Fitting a nanobody to a DUF2958 protein

How does a binder cover greasy rings while also satisfying the charged and polar groups beside them? That is the problem posed by this site on a DUF2958 domain-containing protein from Microbacterium. All structures and binding outcomes here are computed, and none has been checked by experiment.

Target sequence: MDHPLRTHRLIPADIELPALGSTEEVPAPDKVIHLRFFSTSGSAYWLLAEYDPETGLAFGFAEVVPGCGEWGCFSVAELSDLFVRRPFPVWIERDFFVTPKPFRCVTR

Starting nanobody: QVQLQESGGGLVQAGGSLRLSCAVSGITVSRASVYWYRQAPGKQRELVAIIFPLDITNYADSAKGRFTISRDNTKNTVYLQMDNLKPEDTAVYYCNARIDDVQYWGQGTQVTVSS

The predicted pose of the binder on its target:
């Protein structure tokens, strides 16, 4: 892990996460959110519902532009490598205080 | 050799305040993530607050609005300001620092909140 400022993995080493596609039959408000990632500057965040450790792809809800959140796939590998140096450092962190709960119950 | 030393614990009445300190030597705290954990008798240790590099912070729901984690890089020290304390905050509080995939622990400081 070659990130200059992040001191931990975005995906914890011992976590069991639903596979990609495994919650297809579950309505979006009822999908369980397991992890939250956030940008250290601004308001962008990612809520992870499903994950494939071999590809590094997740399915969940991302709101990169305020008010424009949507369900879709995103790459945790790309988030892990994200680092903007100027005008000041910006990277992606994991919210350590998220416990698994339905999307309708997640504080965004 | 890296050392973390907690201090600032004690006995306080409900509604009171305490400031815990975690003095760090052997590593530069500004490059570390520093965690405050607590453990009450008979309970599992729980994470309370985190300060990441560049003072990015993250809090447990039980701590939001009452606790503030901060860092003084000139003293190589991290603080936990605890306000409006409740009896359920009674625990041993531990600091933990993580840098370069290595973790370091302090020995803990007792906080006791009387009703």
């Amino acid at each position: 892990m070659d990130h200059p400022l992040r001191t931990h993995r975005l995906i914890p080493a011992d976590i069991e996460l639903p596979a990609l596609g495994s919650t297809e039959e579950v309505p979006a408000p009822d999908k369980v959110i397991h992890l939250r990632f956030f940008s250290t500057s601004g308001s962008a965040y990612w809520l992870l519902a499903e994950y494939d450790p071999e590809t590094g792809l997740a399915f969940g809800f991302a709101e990169v532009v305020p008010g424009c959140g949507e369900w879709g796939c995103f790459s945790v590998a790309e988030l892990s490598d994200l680092f903007v140096r100027r005008p000041f450092p910006v990277w992606i962190e994991r919210d350590f205080f998220v416990t698994p709960k339905p999307f309708r119950c997640v504080t965004r | 050799q890296v050392q973390l030393q907690e201090s600032g614990g004690g006995l306080v009445q409900a509604g009171g305040s305490l400031r815990l300190s975690c003095a760090v030597s052997g590593i530069t705290v500004s490059r570390a993530s520093v965690y405050w954990y607590r453990q009450a008798p008979g309970k599992q240790r729980e994470l309370v607050a985190i300060i990441f590099p560049l003072d990015i912070t993250n809090y447990a729901d039980s701590a939001k609005g009452r606790f503030t984690i901060s860092r003084d890089n000139t003293k190589n020290t991290v603080y936990l300001q605890m306000d409006n304390l409740k009896p359920e905050d009674t625990a041993v509080y531990y600091c933990n620092a993580r840098i370069d995939d290595v973790q370091y622990w302090g020995q803990g400081t007792q906080v006791t909140v009387s009703s």

Numbering runs sequentially along each chain, without an antibody scheme. Target residues are marked as such, and all others are the nanobody's. Each variant is compared with the parent sequence, the best design up to that point.

1. Q: What happens with isoleucine in place of Val34 and leucine in place of Arg98? A: Predicted binding is much stronger, and this becomes the parent sequence. In CDR3, Arg98 only grazes the target, whereas Leu98 rests against target His8 and Phe96 and hydrogen-bonds through its backbone to target Thr7. Asp100 also gains a backbone bond, while Ser33 and Asn58 each lose a hydrogen bond. Leucine plausibly suits those rings better, though position 34 in CDR1, without steady contact, could help indirectly.

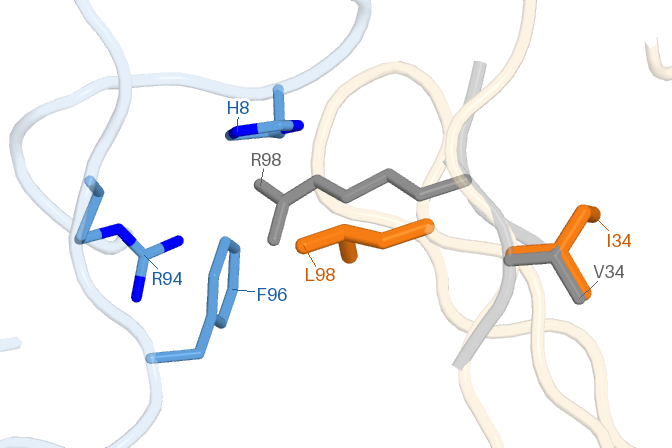
Leucine in place of Arg98 and isoleucine in place of Val34, old binder overlaid on the new pose, with old side chains gray, new ones orange and target His8, Arg94 and Phe96 blue. These views use one predicted model apiece and draw its polar contacts as dashes; only those that persist from model to model count as bonds in the text.

2. Q: What about asparagine in place of Ser33 and tyrosine in place of Phe52? A: Predicted binding is stronger, so both swaps are kept. Position 33 in CDR1 makes only glancing contacts either way. In CDR2, Tyr52 retains the packing against target Glu93 and Phe96, adds target Phe38 and hydrogen-bonds to the backbone of target Arg94. Its hydroxyl is a likely contributor, but neither swap is tested alone.

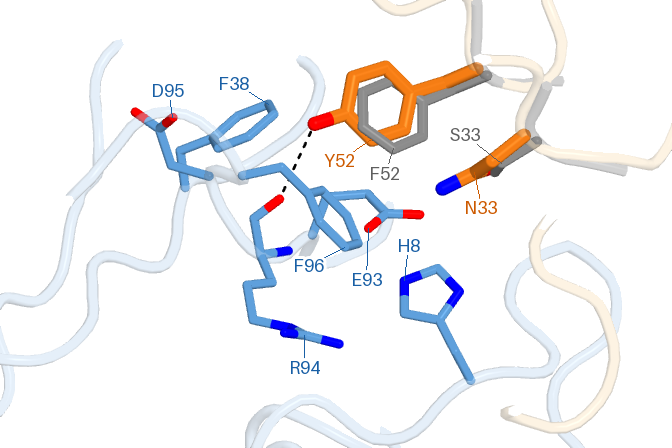
Tyrosine in place of Phe52 and asparagine in place of Ser33, with target Phe38, Glu93, Arg94 and Phe96.

3. Q: How do tyrosine in place of Leu54 and arginine in place of Leu98 fare? A: They give much weaker predicted binding, and the parent sequence stands. Tyr54 in CDR2 keeps leucine's contacts with target Pro89 and Trp91 and adds target Leu5. Arg98 loses the packing on target His8 and brings its positive charge near target Arg94, so repulsion may be part of the cost.

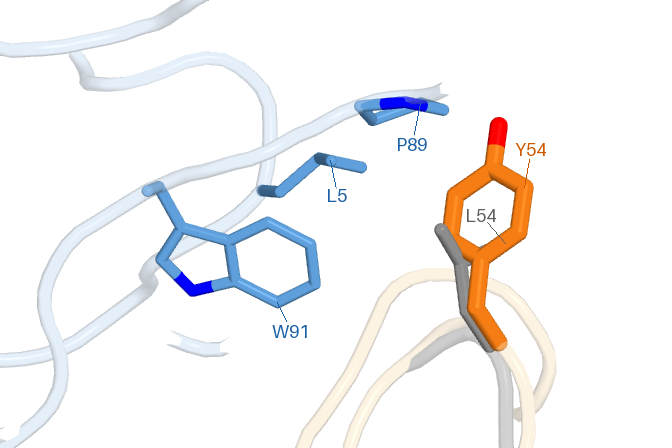
Tyrosine in place of Leu54, with target Leu5, Pro89 and Trp91.

4. Q: What follows from proline in place of Ile56 and glycine in place of Ile99? A: Predicted binding is far weaker, and both are dropped. In the parent sequence, Ile56 in CDR2 lies against target Thr40 and Trp91, while Ile99 in CDR3 brushes target Thr7. The variant has no reliable pose. Proline restricts a backbone and glycine loosens it, so either might disturb its loop.

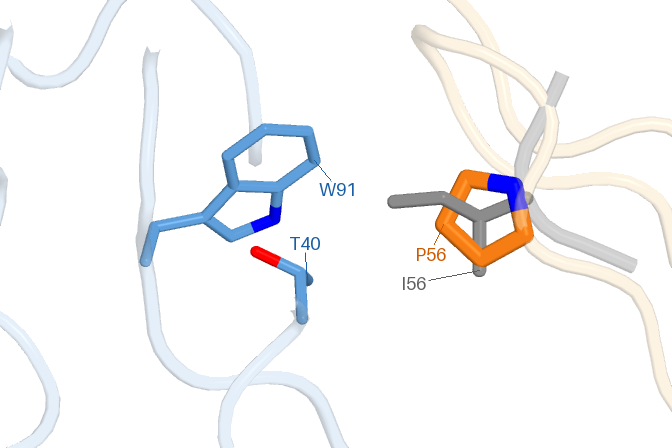
Proline in place of Ile56, with target Thr40 and Trp91.

5. Q: What does tyrosine in place of Ile50 do? A: It makes predicted binding stronger and joins the parent sequence. Ile50 in CDR2 touches target Phe96 and Phe97. Tyr50 gives up the first, keeps the second and hydrogen-bonds to target Asp95. A ring tipped with a hydroxyl seems well matched to an aromatic neighbour beside a carboxylate.

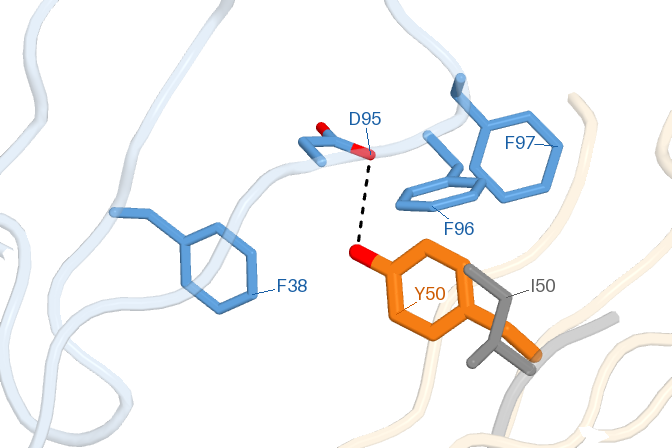
Tyrosine in place of Ile50, with target Phe38, Asp95, Phe96 and Phe97.

6. Q: And arginine in place of both Tyr35 and Tyr50? A: Predicted binding is much weaker, so the tyrosines stay. Tyr35 in CDR1 ordinarily meets target Phe96, and Tyr50 engages target Asp95 and Phe97. The variant cannot be placed confidently. Arginine can pair with aspartate, but two flexible cations probably cover this aromatic patch poorly.

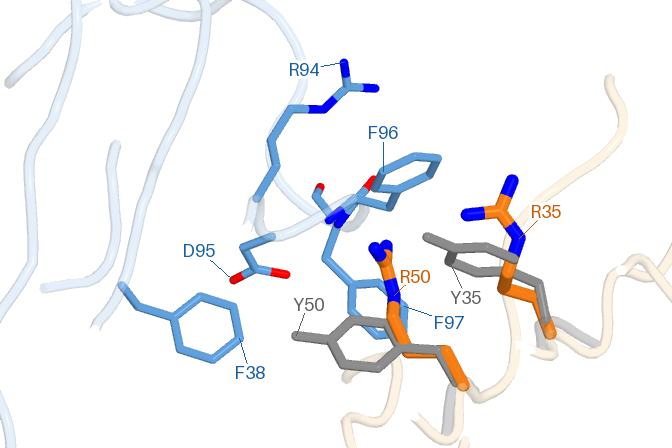
Arginine in place of Tyr35 and Tyr50, overlaid on the parent pose with target Asp95, Phe96 and Phe97.

7. Q: What comes of aspartate in place of Leu98 and serine in place of Asp101? A: The variant is discarded, with far weaker predicted binding and an uncertain pose. In the parent CDR3, Leu98 touches target His8. Asp101 pairs backbones with target Thr7, packs against target His8 and Arg9, and both salt-bridges to that arginine and hydrogen-bonds to its backbone. Serine lacks the charge and aspartate the greasy surface, so both swaps may hurt.

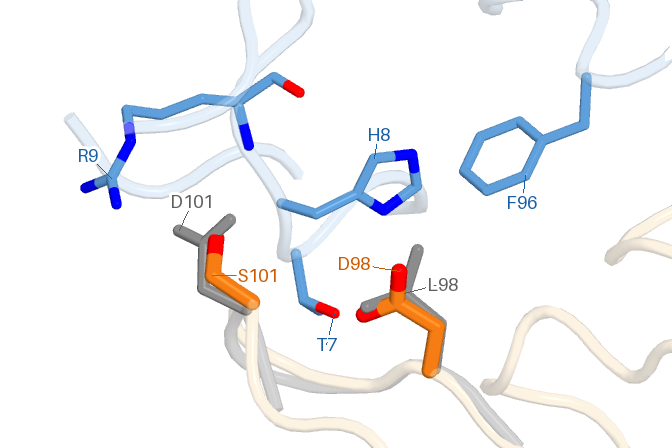
Aspartate in place of Leu98 and serine in place of Asp101, overlaid on the parent pose with target Thr7, His8 and Arg9.

8. Q: How about valine in place of Tyr59 and leucine in place of Ile99? A: Predicted binding is essentially unchanged, and the parent sequence is retained. Position 59 in CDR2 still skims target Phe97, and Leu99 meets target Thr7 as isoleucine does. Both positions appear to allow some variation.

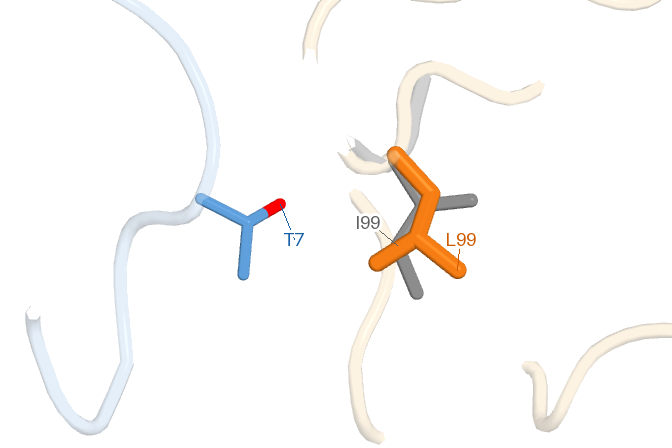
Leucine in place of Ile99, with target Thr7.

9. Q: What happens with threonine in place of Tyr52 and glycine in place of Leu98? A: Much weaker predicted binding rules the pair out. Tyr52 normally contacts target Phe38, Glu93 and Arg94, and Leu98 covers target His8. No dependable pose emerges, but the smaller residues presumably fall short of those partners.

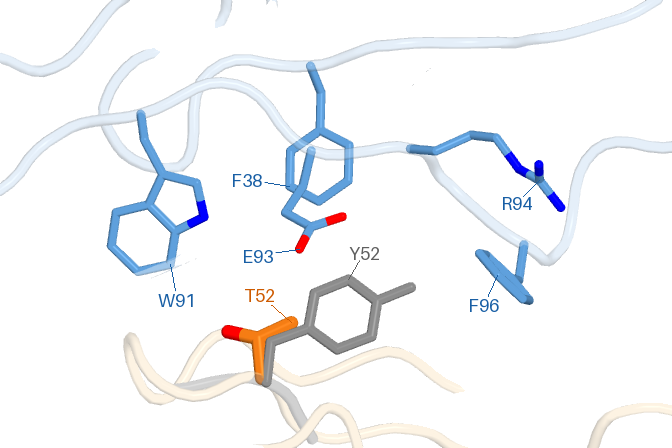
Threonine in place of Tyr52, overlaid on the parent pose with target Phe38, Glu93 and Arg94.

10. Q: What does leucine in place of Asn58 do? A: It leaves predicted binding far weaker and is not kept. Asn58 in CDR2 sits against target Phe97, which might seem to invite a hydrophobic residue, yet the variant has no convincing pose. That contact alone does not explain the loss.

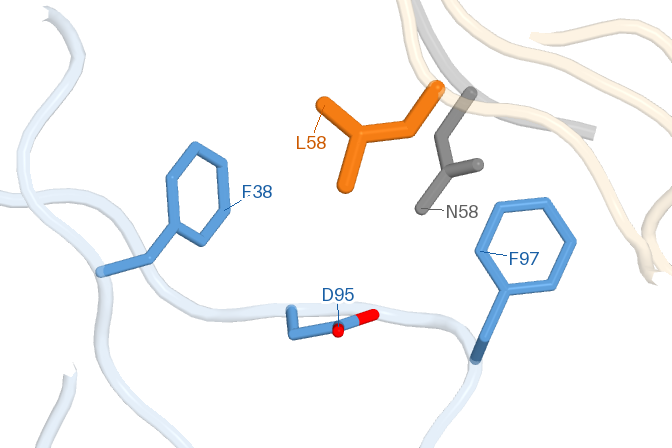
Leucine in place of Asn58, with target Phe38, Asp95 and Phe97.

11. Q: How do tryptophan in place of Tyr52 and methionine in place of Leu54 fare? A: Predicted binding is much weaker, the pose is unresolved, and neither is kept. Tryptophan is bulkier than Tyr52 and may not reproduce its bond to the backbone of target Arg94. Flexible methionine may fit target Pro89 and Trp91 less snugly than leucine.

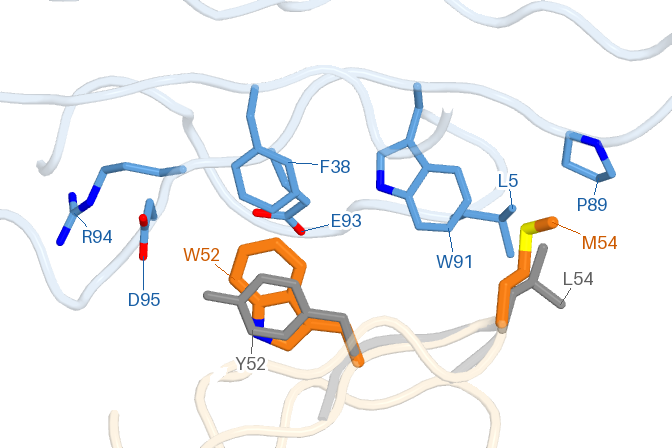
Tryptophan in place of Tyr52 and methionine in place of Leu54, overlaid on the parent pose with target Pro89, Trp91 and Arg94.

12. Q: What about lysine in place of Asn33 and glutamine in place of Ile99? A: With predicted binding far weaker, the parent sequence stands. There, Asn33 hydrogen-bonds to target Glu93 and Ile99 leans on target Thr7. The variant's placement is uncertain. Lysine may be too long despite its complementary charge, or glutamine too polar.

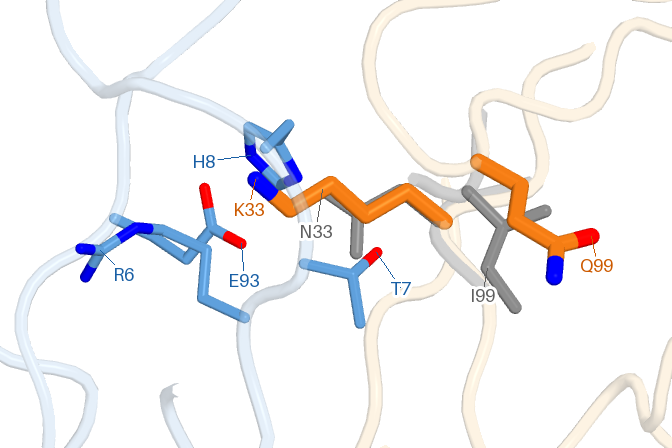
Lysine in place of Asn33 and glutamine in place of Ile99, overlaid on the parent pose with target Thr7 and Glu93.

13. Q: What follows from isoleucine in place of Tyr50 and glutamate in place of Leu98? A: Binding is predicted to be much weaker, and both are dropped. Ile50 regains target Phe96 but forfeits the bond to target Asp95, while Glu98 merely grazes target His8. Undoing variant 5 probably explains part of the loss, and a charge beside the target's rings may add to it.

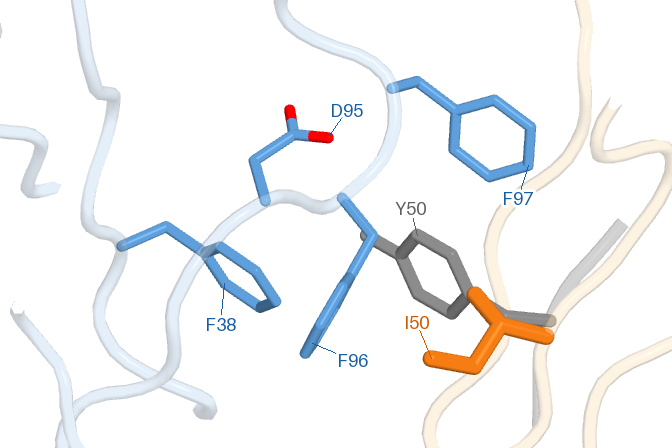
Isoleucine in place of Tyr50, with target Asp95, Phe96 and Phe97.

14. Q: And proline in place of Leu98? A: This swap alone makes predicted binding far weaker, so leucine stays. No trustworthy pose is found. Proline may lose leucine's reach to target His8 or bend CDR3 away from its partners.

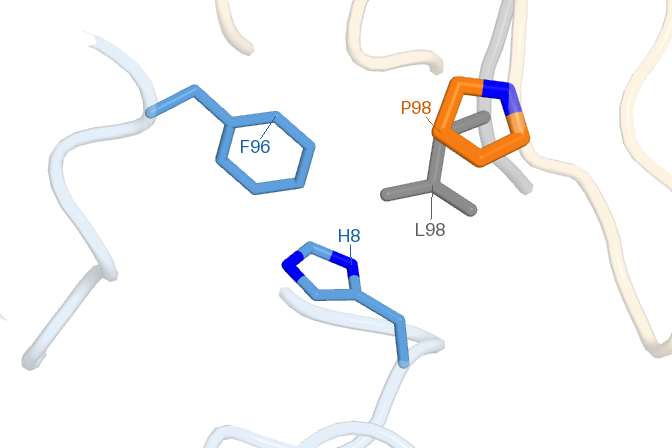
Proline in place of Leu98, overlaid on the parent pose with target His8 and Phe96.

15. Q: What comes of histidine in place of Leu54 and leucine in place of Tyr59? A: Predicted binding is weaker, and the variant is set aside. His54 keeps target Pro89 and Trp91 and adds target Leu5, while position 59 still skims target Phe97. Elsewhere, Tyr50 loses its bond to target Asp95 and Ile99 its packing on target Thr7, so the cost may be indirect.

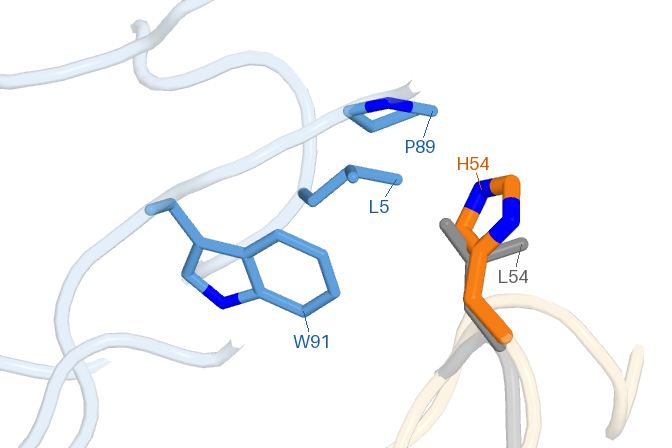
Histidine in place of Leu54, with target Leu5, Pro89 and Trp91.

16. Q: How about tyrosine in place of Asn33 and leucine in place of Asp101? A: Far weaker predicted binding results, with no settled pose, and neither is kept. Tyrosine may crowd the spot where Asn33 bonds to target Glu93, and leucine cannot replace the salt bridge to target Arg9.

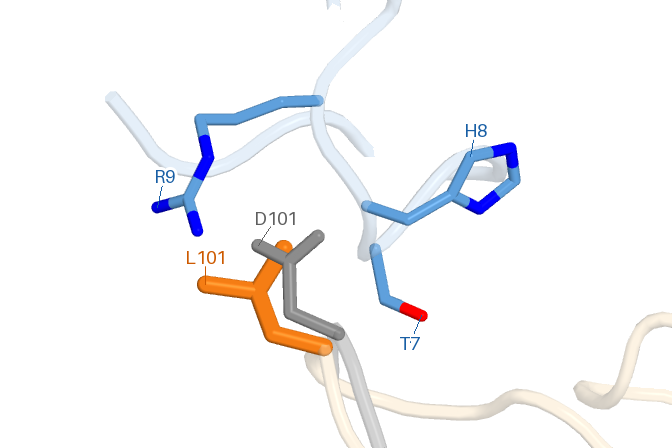
Leucine in place of Asp101, overlaid on the parent pose with target Thr7, His8 and Arg9.

17. Q: What happens with serine in place of Pro53 and isoleucine in place of Leu54? A: Predicted binding is much weaker, so the parent sequence stays. Both original CDR2 residues touch target Trp91, and Leu54 also meets target Pro89. The new pose is unreliable, but losing proline's rigidity or moving leucine's branch could spoil that fit.

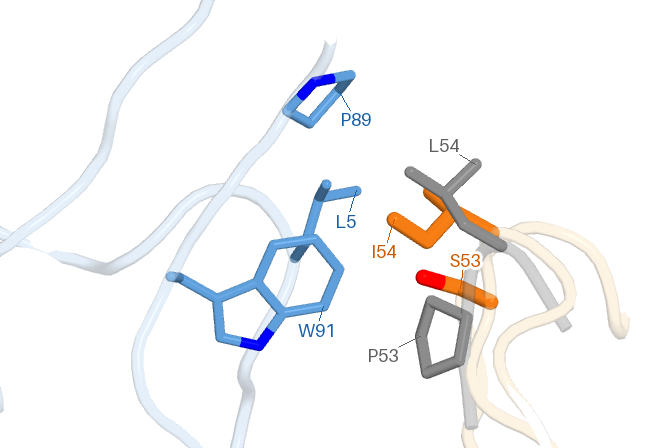
Serine in place of Pro53 and isoleucine in place of Leu54, with target Leu5, Pro89 and Trp91.

18. Q: How do threonine in place of Tyr52 and valine in place of Leu54 fare? A: They are rejected, as predicted binding is far weaker. Without a clear pose, one can only infer that the shorter side chains uncover target Phe38 and Glu93 at position 52, and target Pro89 and Trp91 at position 54.

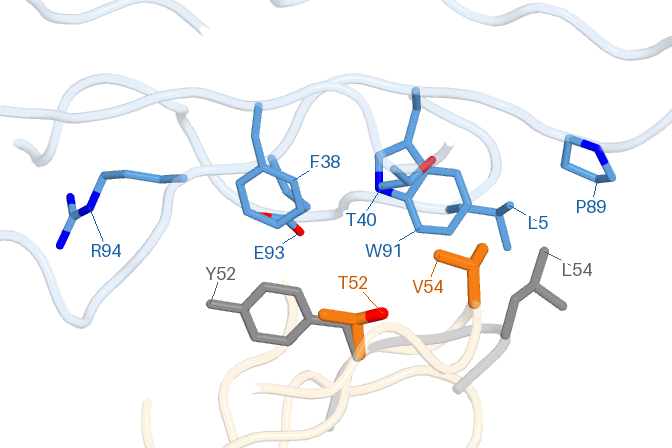
Threonine in place of Tyr52 and valine in place of Leu54, overlaid on the parent pose with target Phe38, Pro89, Trp91 and Glu93.

19. Q: What about proline in place of Asp100 and asparagine in place of Asp101? A: Predicted binding is much weaker, the pose is doubtful, and neither is kept. Both CDR3 aspartates bond through their backbones to target Thr7. Proline could distort that pairing, while neutral asparagine cannot form the salt bridge to target Arg9.

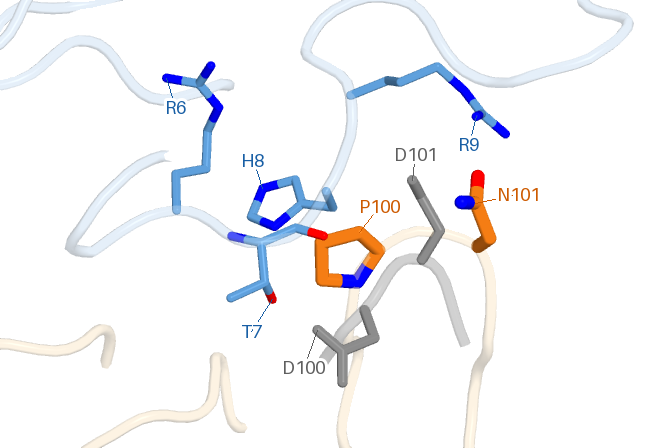
Proline in place of Asp100 and asparagine in place of Asp101, overlaid on the parent pose with target Thr7, His8 and Arg9.

The best design overall is variant 5, which carries Asn33, Ile34, Tyr50, Tyr52 and Leu98. Its interface is confidently modelled, and its predicted binding is much stronger than the starting nanobody's.

Final sequence: QVQLQESGGGLVQAGGSLRLSCAVSGITVSRANIYWYRQAPGKQRELVAYIYPLDITNYADSAKGRFTISRDNTKNTVYLQMDNLKPEDTAVYYCNALIDDVQYWGQGTQVTVSS

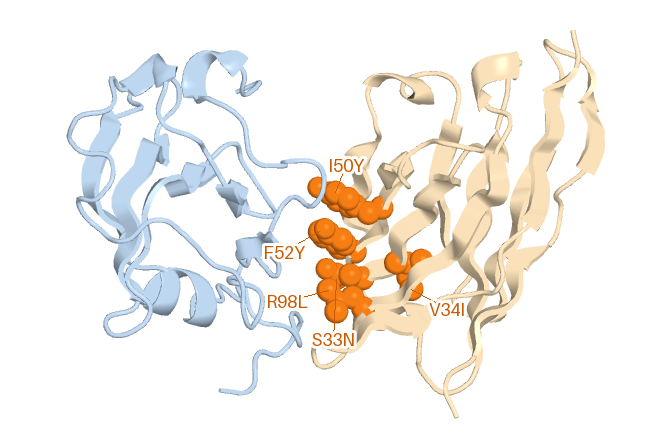
The final complex, with the target pale blue, the nanobody pale orange and side chains that differ from the start as orange spheres.

The predictions favor a binder that covers this target's rings and hydrogen-bonds to their polar neighbours. Tyrosines at 50 and 52 do both, and Asn33 adds a bond to target Glu93. Tyr35, Leu47, Asn58 and Ala60 surround target Phe96 and Phe97, while nonpolar Pro53, Leu54 and Ile56 cover the patch around target Trp91 and Phe38. In CDR3, the preferred arrangement is leucine at 98 against target His8, backbone bonds from 100 and 101 to target Thr7, and aspartate at 101 facing target Arg9.

The clearest swaps to avoid are leucine at 58 and proline at 98, each tested alone. Paired swaps also argue, less directly, against charge at 98, arginines at 35 and 50, resizing Tyr52, replacing Leu54 and neutralizing Asp101.